# Substitutions in a minibinder against a GAF domain protein

The target was a GAF domain-containing protein from Pseudomonadota, and its sequence here may represent just one domain.

Target sequence: MTPERGLAVRGPRSLLRQIREVMAGGGPAQGRLDMVVRIIAGSMVAEVCSIYLRRATGEMELFATEGLRPDAVHVTRLKAGEGLVGEIVRLGRPLNLSEAPLHPSFSYRPETGEDPFHAFLGVPL

Starting minibinder, 66 residues: QFLFSSEEEEEEEEEEEEEERIFRNGDALLVYQGRFEDVEEYREAARMLLRVADEFRRELRRLRNQ

The site combined target strands with neighbouring helices and loops. A binder strand, residues 28 to 34, formed backbone hydrogen bonds with the target segments around S50 and V123, while two binder helices lay against the surrounding surface. Every structure and every effect on binding described here was computed, not measured.

Each variant was made from the parent, meaning the best design up to that point. Target residues are labelled as such, and all others belong to the binder.

## 1. E59P

E59P was predicted to weaken binding. In the second helix, E59 had only grazed target R20. Proline reached target M23, but the salt bridge from E20 to target R32 disappeared, as did the contact of V52 with target L15. Proline cannot donate a backbone hydrogen bond, so it may have distorted the helix.

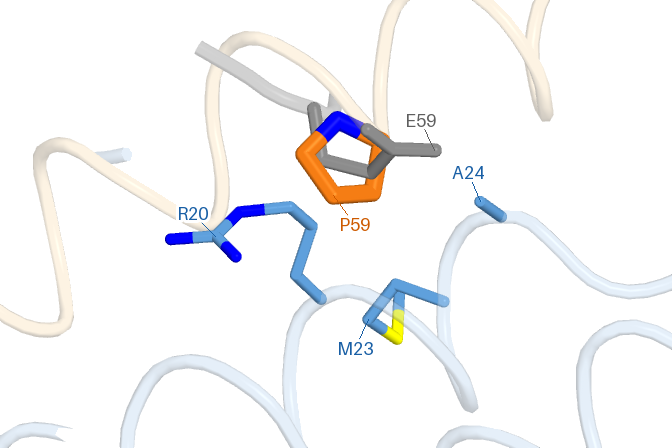
E59P is shown beside target R20, M23 and A24, with the old side chain gray, the new one orange and target residues blue. Here and below, any dashes link polar atoms that lie close in one sampled model; the description keeps to bonds found in a majority of the models.

## 2. R57P

R57P scored below the parent. The helical arginine had hydrogen-bonded to the backbone of target P124 and rested against target L125, which proline scarcely reached. Nearby V52, F56 and L60 also lost packing, suggesting a disturbance along the helix.

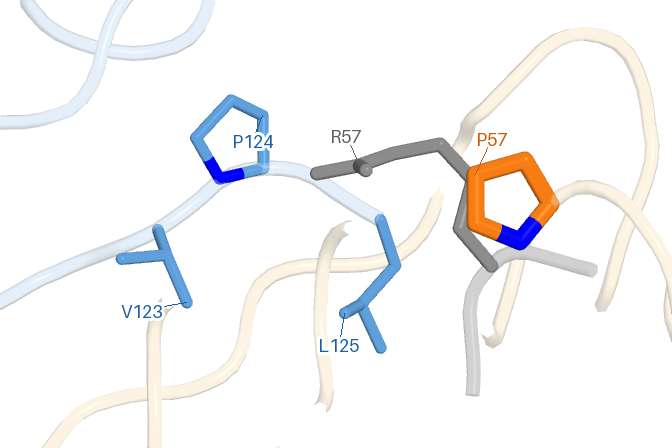
R57P is shown with target V123, P124 and L125.

## 3. Y32F+Q33H

Y32F+Q33H was predicted to be harmless, but offered no gain and was not kept. Both strand positions retained their backbone pairing. F32 exchanged target M44 for target I40, C49 and L121 as packing partners. H33 lost the hydrogen bond to target E114 but reached target L68 and F117, so gains may have balanced losses.

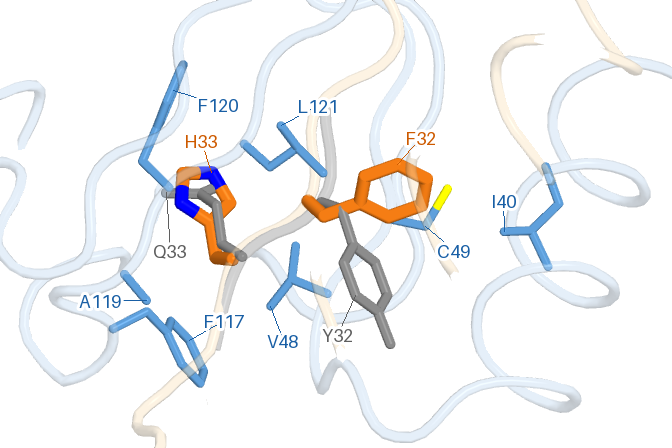
Y32F and Q33H appear among target I40, V48, C49, F117, F120 and L121.

## 4. R51W+R57Y

The variant R51W+R57Y ranked lower than the parent. In the second helix, tryptophan kept contact with target P12 and added target L16, while tyrosine lost the hydrogen bond to target P124. That loss echoed R57P, although either substitution could have been responsible.

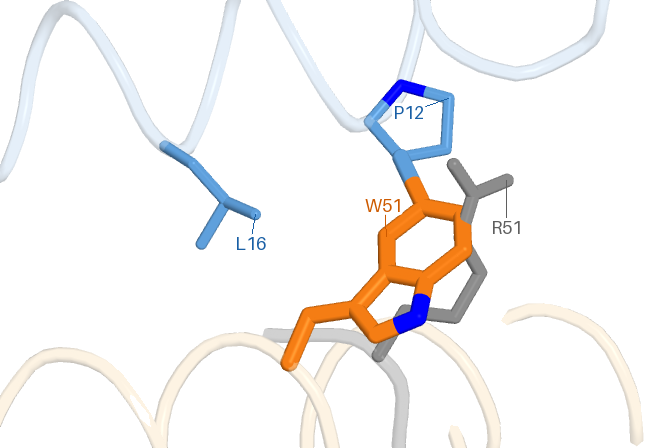
R51W is shown next to target P12 and L16.

## 5. E19L+G34L

Together, E19L+G34L were expected to hurt. L19, in the first helix, settled against target A29 and F63, while F23 lost target A29. At the strand's end, L34 kept its backbone bonds and added target A46. These contacts did not clearly explain the decline.

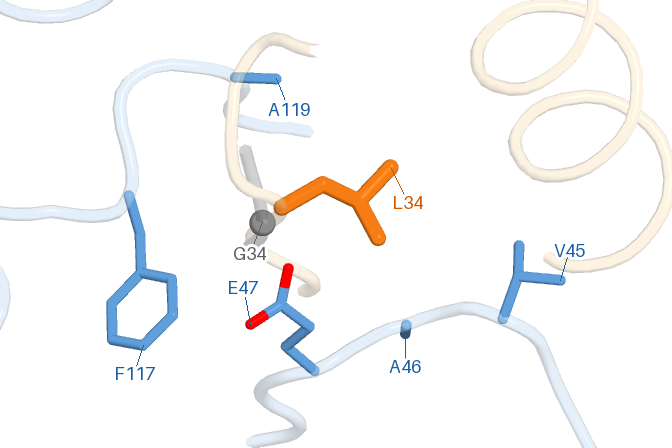
G34L appears with target V45, A46, E47, F117 and A119.

## 6. A45M

A45M scored about level with the parent and was set aside. Alanine, in the second helix, had only brushed target M44. Methionine did little more against target M44 and V45, so its length apparently added no useful packing.

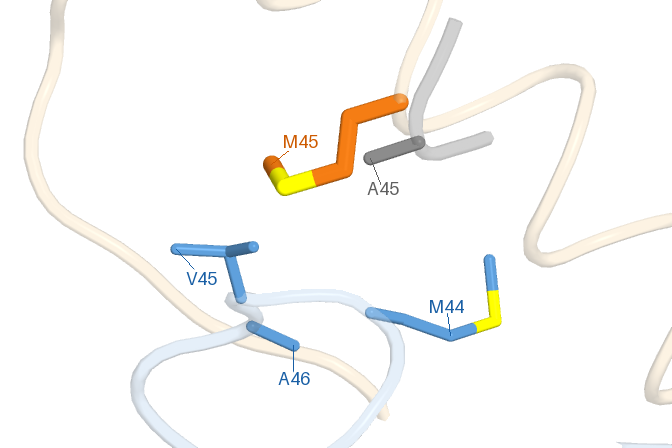
A45M is shown near target M44, V45 and A46.

## 7. G34N+F56P

G34N+F56P was predicted to be harmful. N34 added a hydrogen bond to the backbone of target E47. F56 had nestled among target M23, V36, I51 and L125, of which proline retained only the first. Lost hydrophobic packing and helix strain were plausible causes, but neither substitution was tested alone.

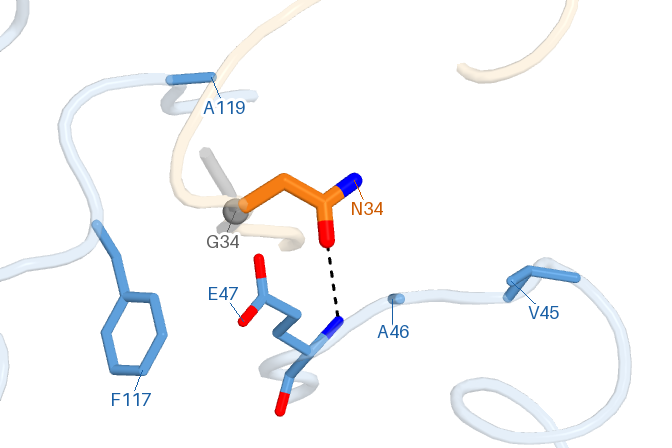
G34N is shown with target A46, E47, F117 and A119.

## 8. L49M

L49M left the ranking essentially unchanged, and the parent stayed. Methionine preserved this helical position's contacts with target M44 and L121 and added target I40. The hydrophobic patch seemed to accept either side chain.

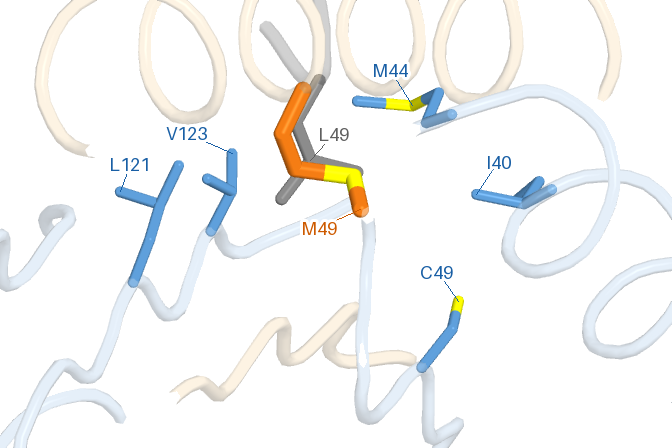
L49M appears among target I40, M44, C49, L121 and V123.

## 9. L50Y

L50Y was predicted to strengthen binding and was carried forward. Leucine, in the second helix, had touched target V123, whereas tyrosine spanned target V123 and P94. Its broad ring probably covered this surface better. Other contacts shifted too: Y42 gained target L121, while L30 lost target I40.

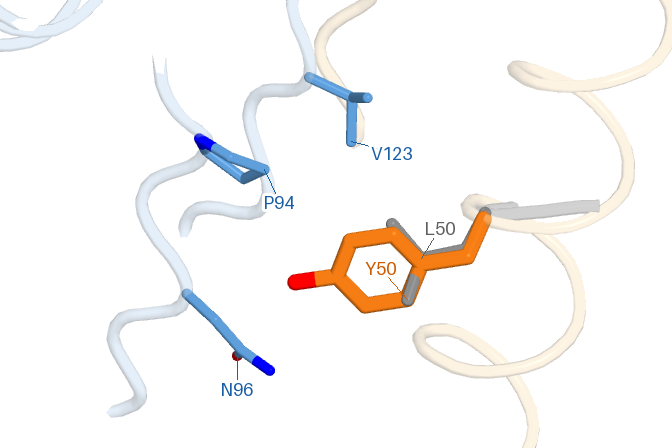
L50Y is shown beside target P94, N96 and V123.

## 10. Q33M+A45L

Q33M+A45L scored below the new parent. M33 lost the hydrogen bond to target E114 and traded target F120 for target F117, while L45 packed against target M44. R35 and Y42 also lost hydrogen bonds. The added hydrophobic contact may not have repaid these polar losses.

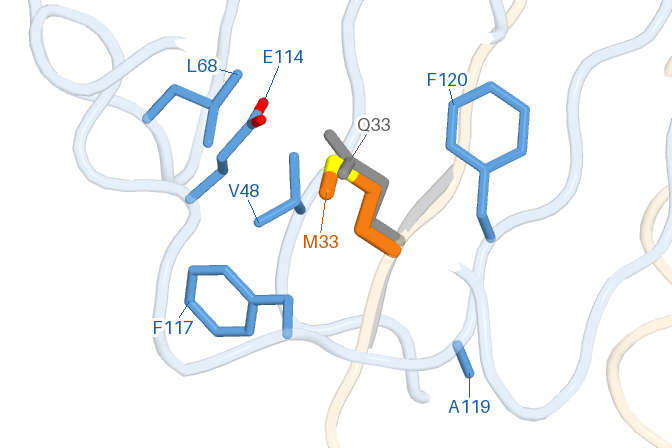
Q33M appears with target V48, E114, F117 and F120.

## 11. E20K+L49M

With E20K+L49M, binding was predicted to weaken. E20, in the first helix, had formed a salt bridge with target R32, but lysine found no stable partner. M49 kept target L121 and lost target V123. Because L49M had been neutral in the earlier parent, placing a positive charge near arginine was the likelier cause.

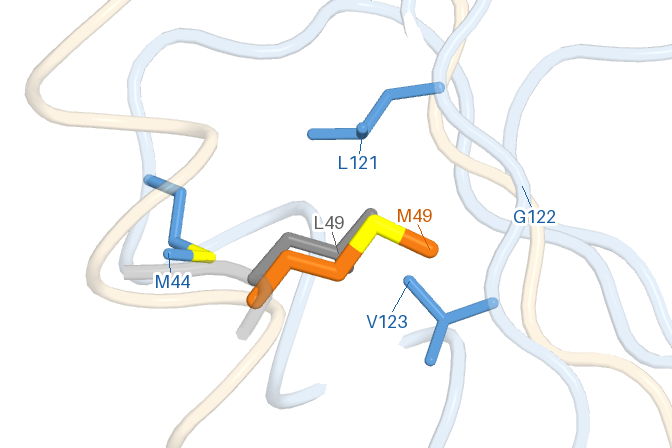
L49M is shown with target M44, L121, G122 and V123.

## 12. F23I

F23I ranked alongside the parent and did not replace it. At the end of the first helix, phenylalanine had contacted target M23, A29, R32 and L33. Isoleucine met target A29, L33 and L53, suggesting that an aromatic ring was dispensable here.

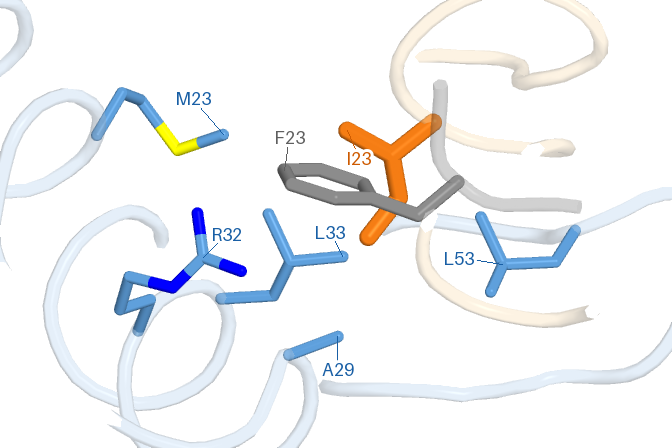
F23I appears among target M23, A29, R32, L33 and L53.

## 13. Q33L+R35Y

Q33L+R35Y scored far below the parent. The substitutions removed the side chains that had hydrogen-bonded to target E114 and formed a salt bridge with target E47. Leaving both acidic residues without these partners may have been costly. However, the binder could not be placed reliably, so its new contacts were unknown.

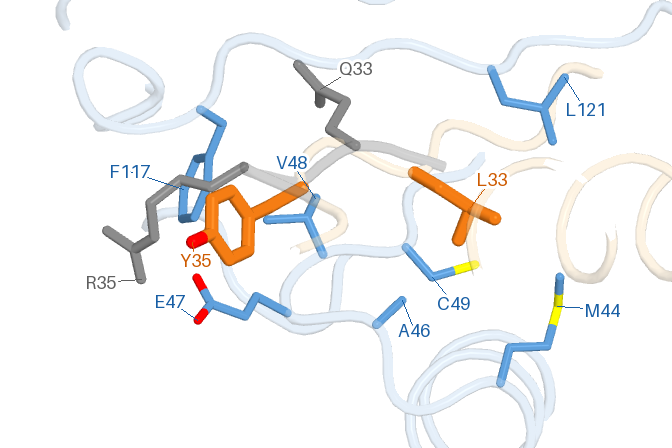
Q33L and R35Y are drawn with target M44, A46, E47, V48 and F117.

## 14. V31Q+Y42H

V31Q+Y42H was predicted to be neutral and was not adopted. Q31 lost target Y52 but kept its backbone bond to target S50, a reminder that strand pairing can survive a side-chain change. H42 packed less widely than tyrosine yet still hydrogen-bonded to target N96. A new salt bridge from E15 to target R55 may have offset some losses.

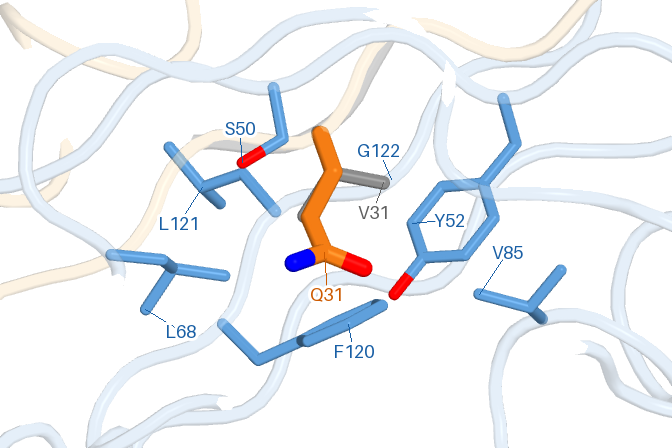
V31Q is shown with target S50, Y52 and F120.

## 15. F23H

F23H was expected to hurt binding. Histidine held none of phenylalanine's contacts with target M23, A29, R32 and L33, and the salt bridge from E20 to target R32 vanished. Since isoleucine had been tolerated, histidine's polarity probably suited this largely hydrophobic patch poorly.

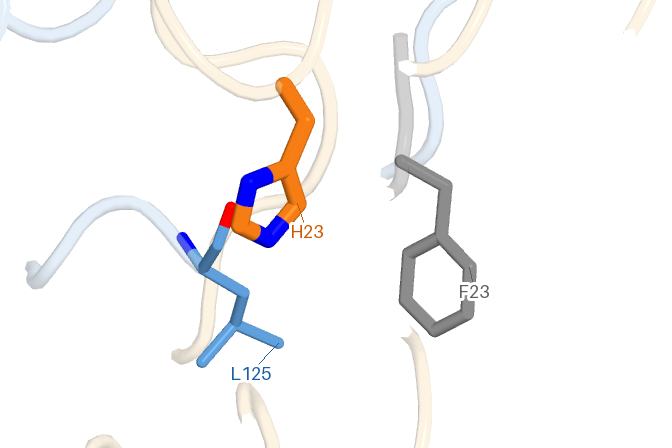
F23H is shown with target L125, with the old binder laid onto the new pose.

## 16. E18D+F23L

E18D+F23L scored much like the parent, which was retained. E18 had only skimmed target A56, whereas D18 formed a salt bridge with target R55. L23 kept target M23, A29 and L33, consistent with a hydrophobic preference there. Even with a new charge pair, the variant brought no net gain.

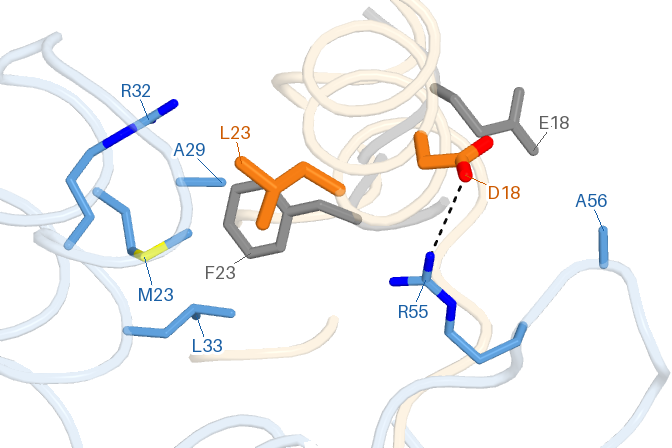
E18D and F23L appear with target M23, A29, L33, R55 and A56.

## 17. Q33W

Q33W ranked lower than the parent. Tryptophan added packing against target A100, E114 and F117 but lost the hydrogen bond to target E114. H33 had lost that bond without a net penalty, so it was unlikely to be the whole explanation. The bulky ring may also have shifted R35 and Y42, which lost hydrogen bonds to target H118 and S98, respectively.

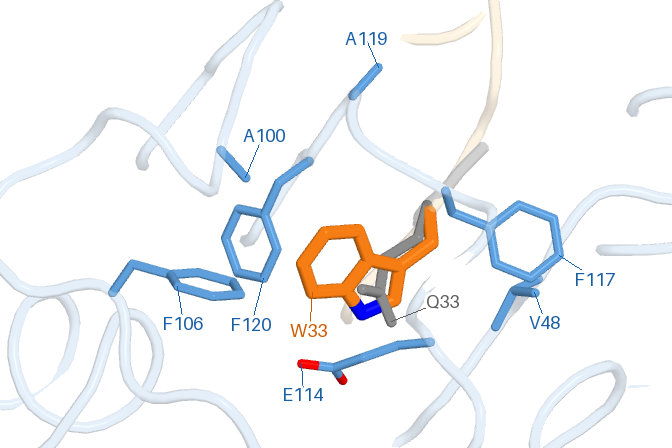
Q33W is shown among target V48, A100, E114, F117 and F120.

## 18. F23I+L49F

F23I+L49F was predicted to strengthen binding greatly, and both substitutions were kept. I23 again met target A29, L33 and L53. F49 retained leucine's contacts with target L121 and V123 and added target M44, while L30 gained target I40 and I51.

F23I alone had been neutral in this parent, which pointed to L49F, either by itself or in cooperation with I23. The ring probably filled the space between target helix and strand better than leucine or methionine had.

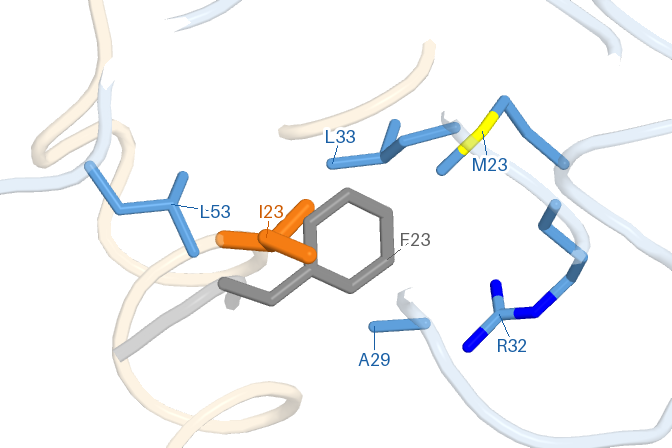
F23I is shown beside target M23, A29, R32, L33 and L53.

## The final design

The best design carried F23I+L49F+L50Y and ranked far higher than the start, with a confidently predicted interface. In that model, Y50 packed against target V123 and hydrogen-bonded to target N96.

Final sequence: QFLFSSEEEEEEEEEEEEEERIIRNGDALLVYQGRFEDVEEYREAARMFYRVADEFRRELRRLRNQ

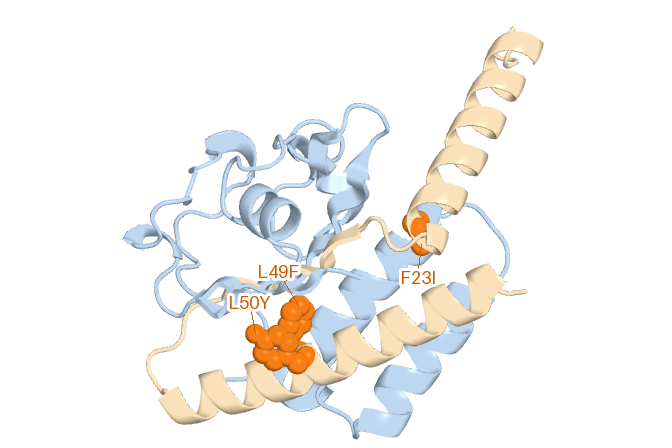
The whole final complex shows the target in pale blue, the binder in pale orange and the side chains that differ from the start as orange spheres.

## What this target wants from a binder

The predictions favored a strand at positions 28 to 34, paired with target backbone on both sides and supported by hydrophobic helix faces. The gains came with aromatic residues in the second helix: F49 against target M44, L121 and V123, alongside I23, and Y50 beside target V123. L29, L30, V52 and F56 supplied further hydrophobic packing. Position 23 accepted phenylalanine, isoleucine or leucine.

Around this core, the best-ranked designs kept polar partnerships: E20 with target R32, Q33 with target E114, R35 with target E47, and R57 with the backbone of target P124. Their individual worth remained uncertain, since much of the evidence came from paired substitutions.

The predictions disfavored proline in the second helix, histidine at 23 and tryptophan at 33. Paired variants also cautioned against lysine at 20, leucine or methionine at 33, and replacing G34. Extra contacts alone were a poor guide, as several larger side chains touched more of the target without improving predicted binding.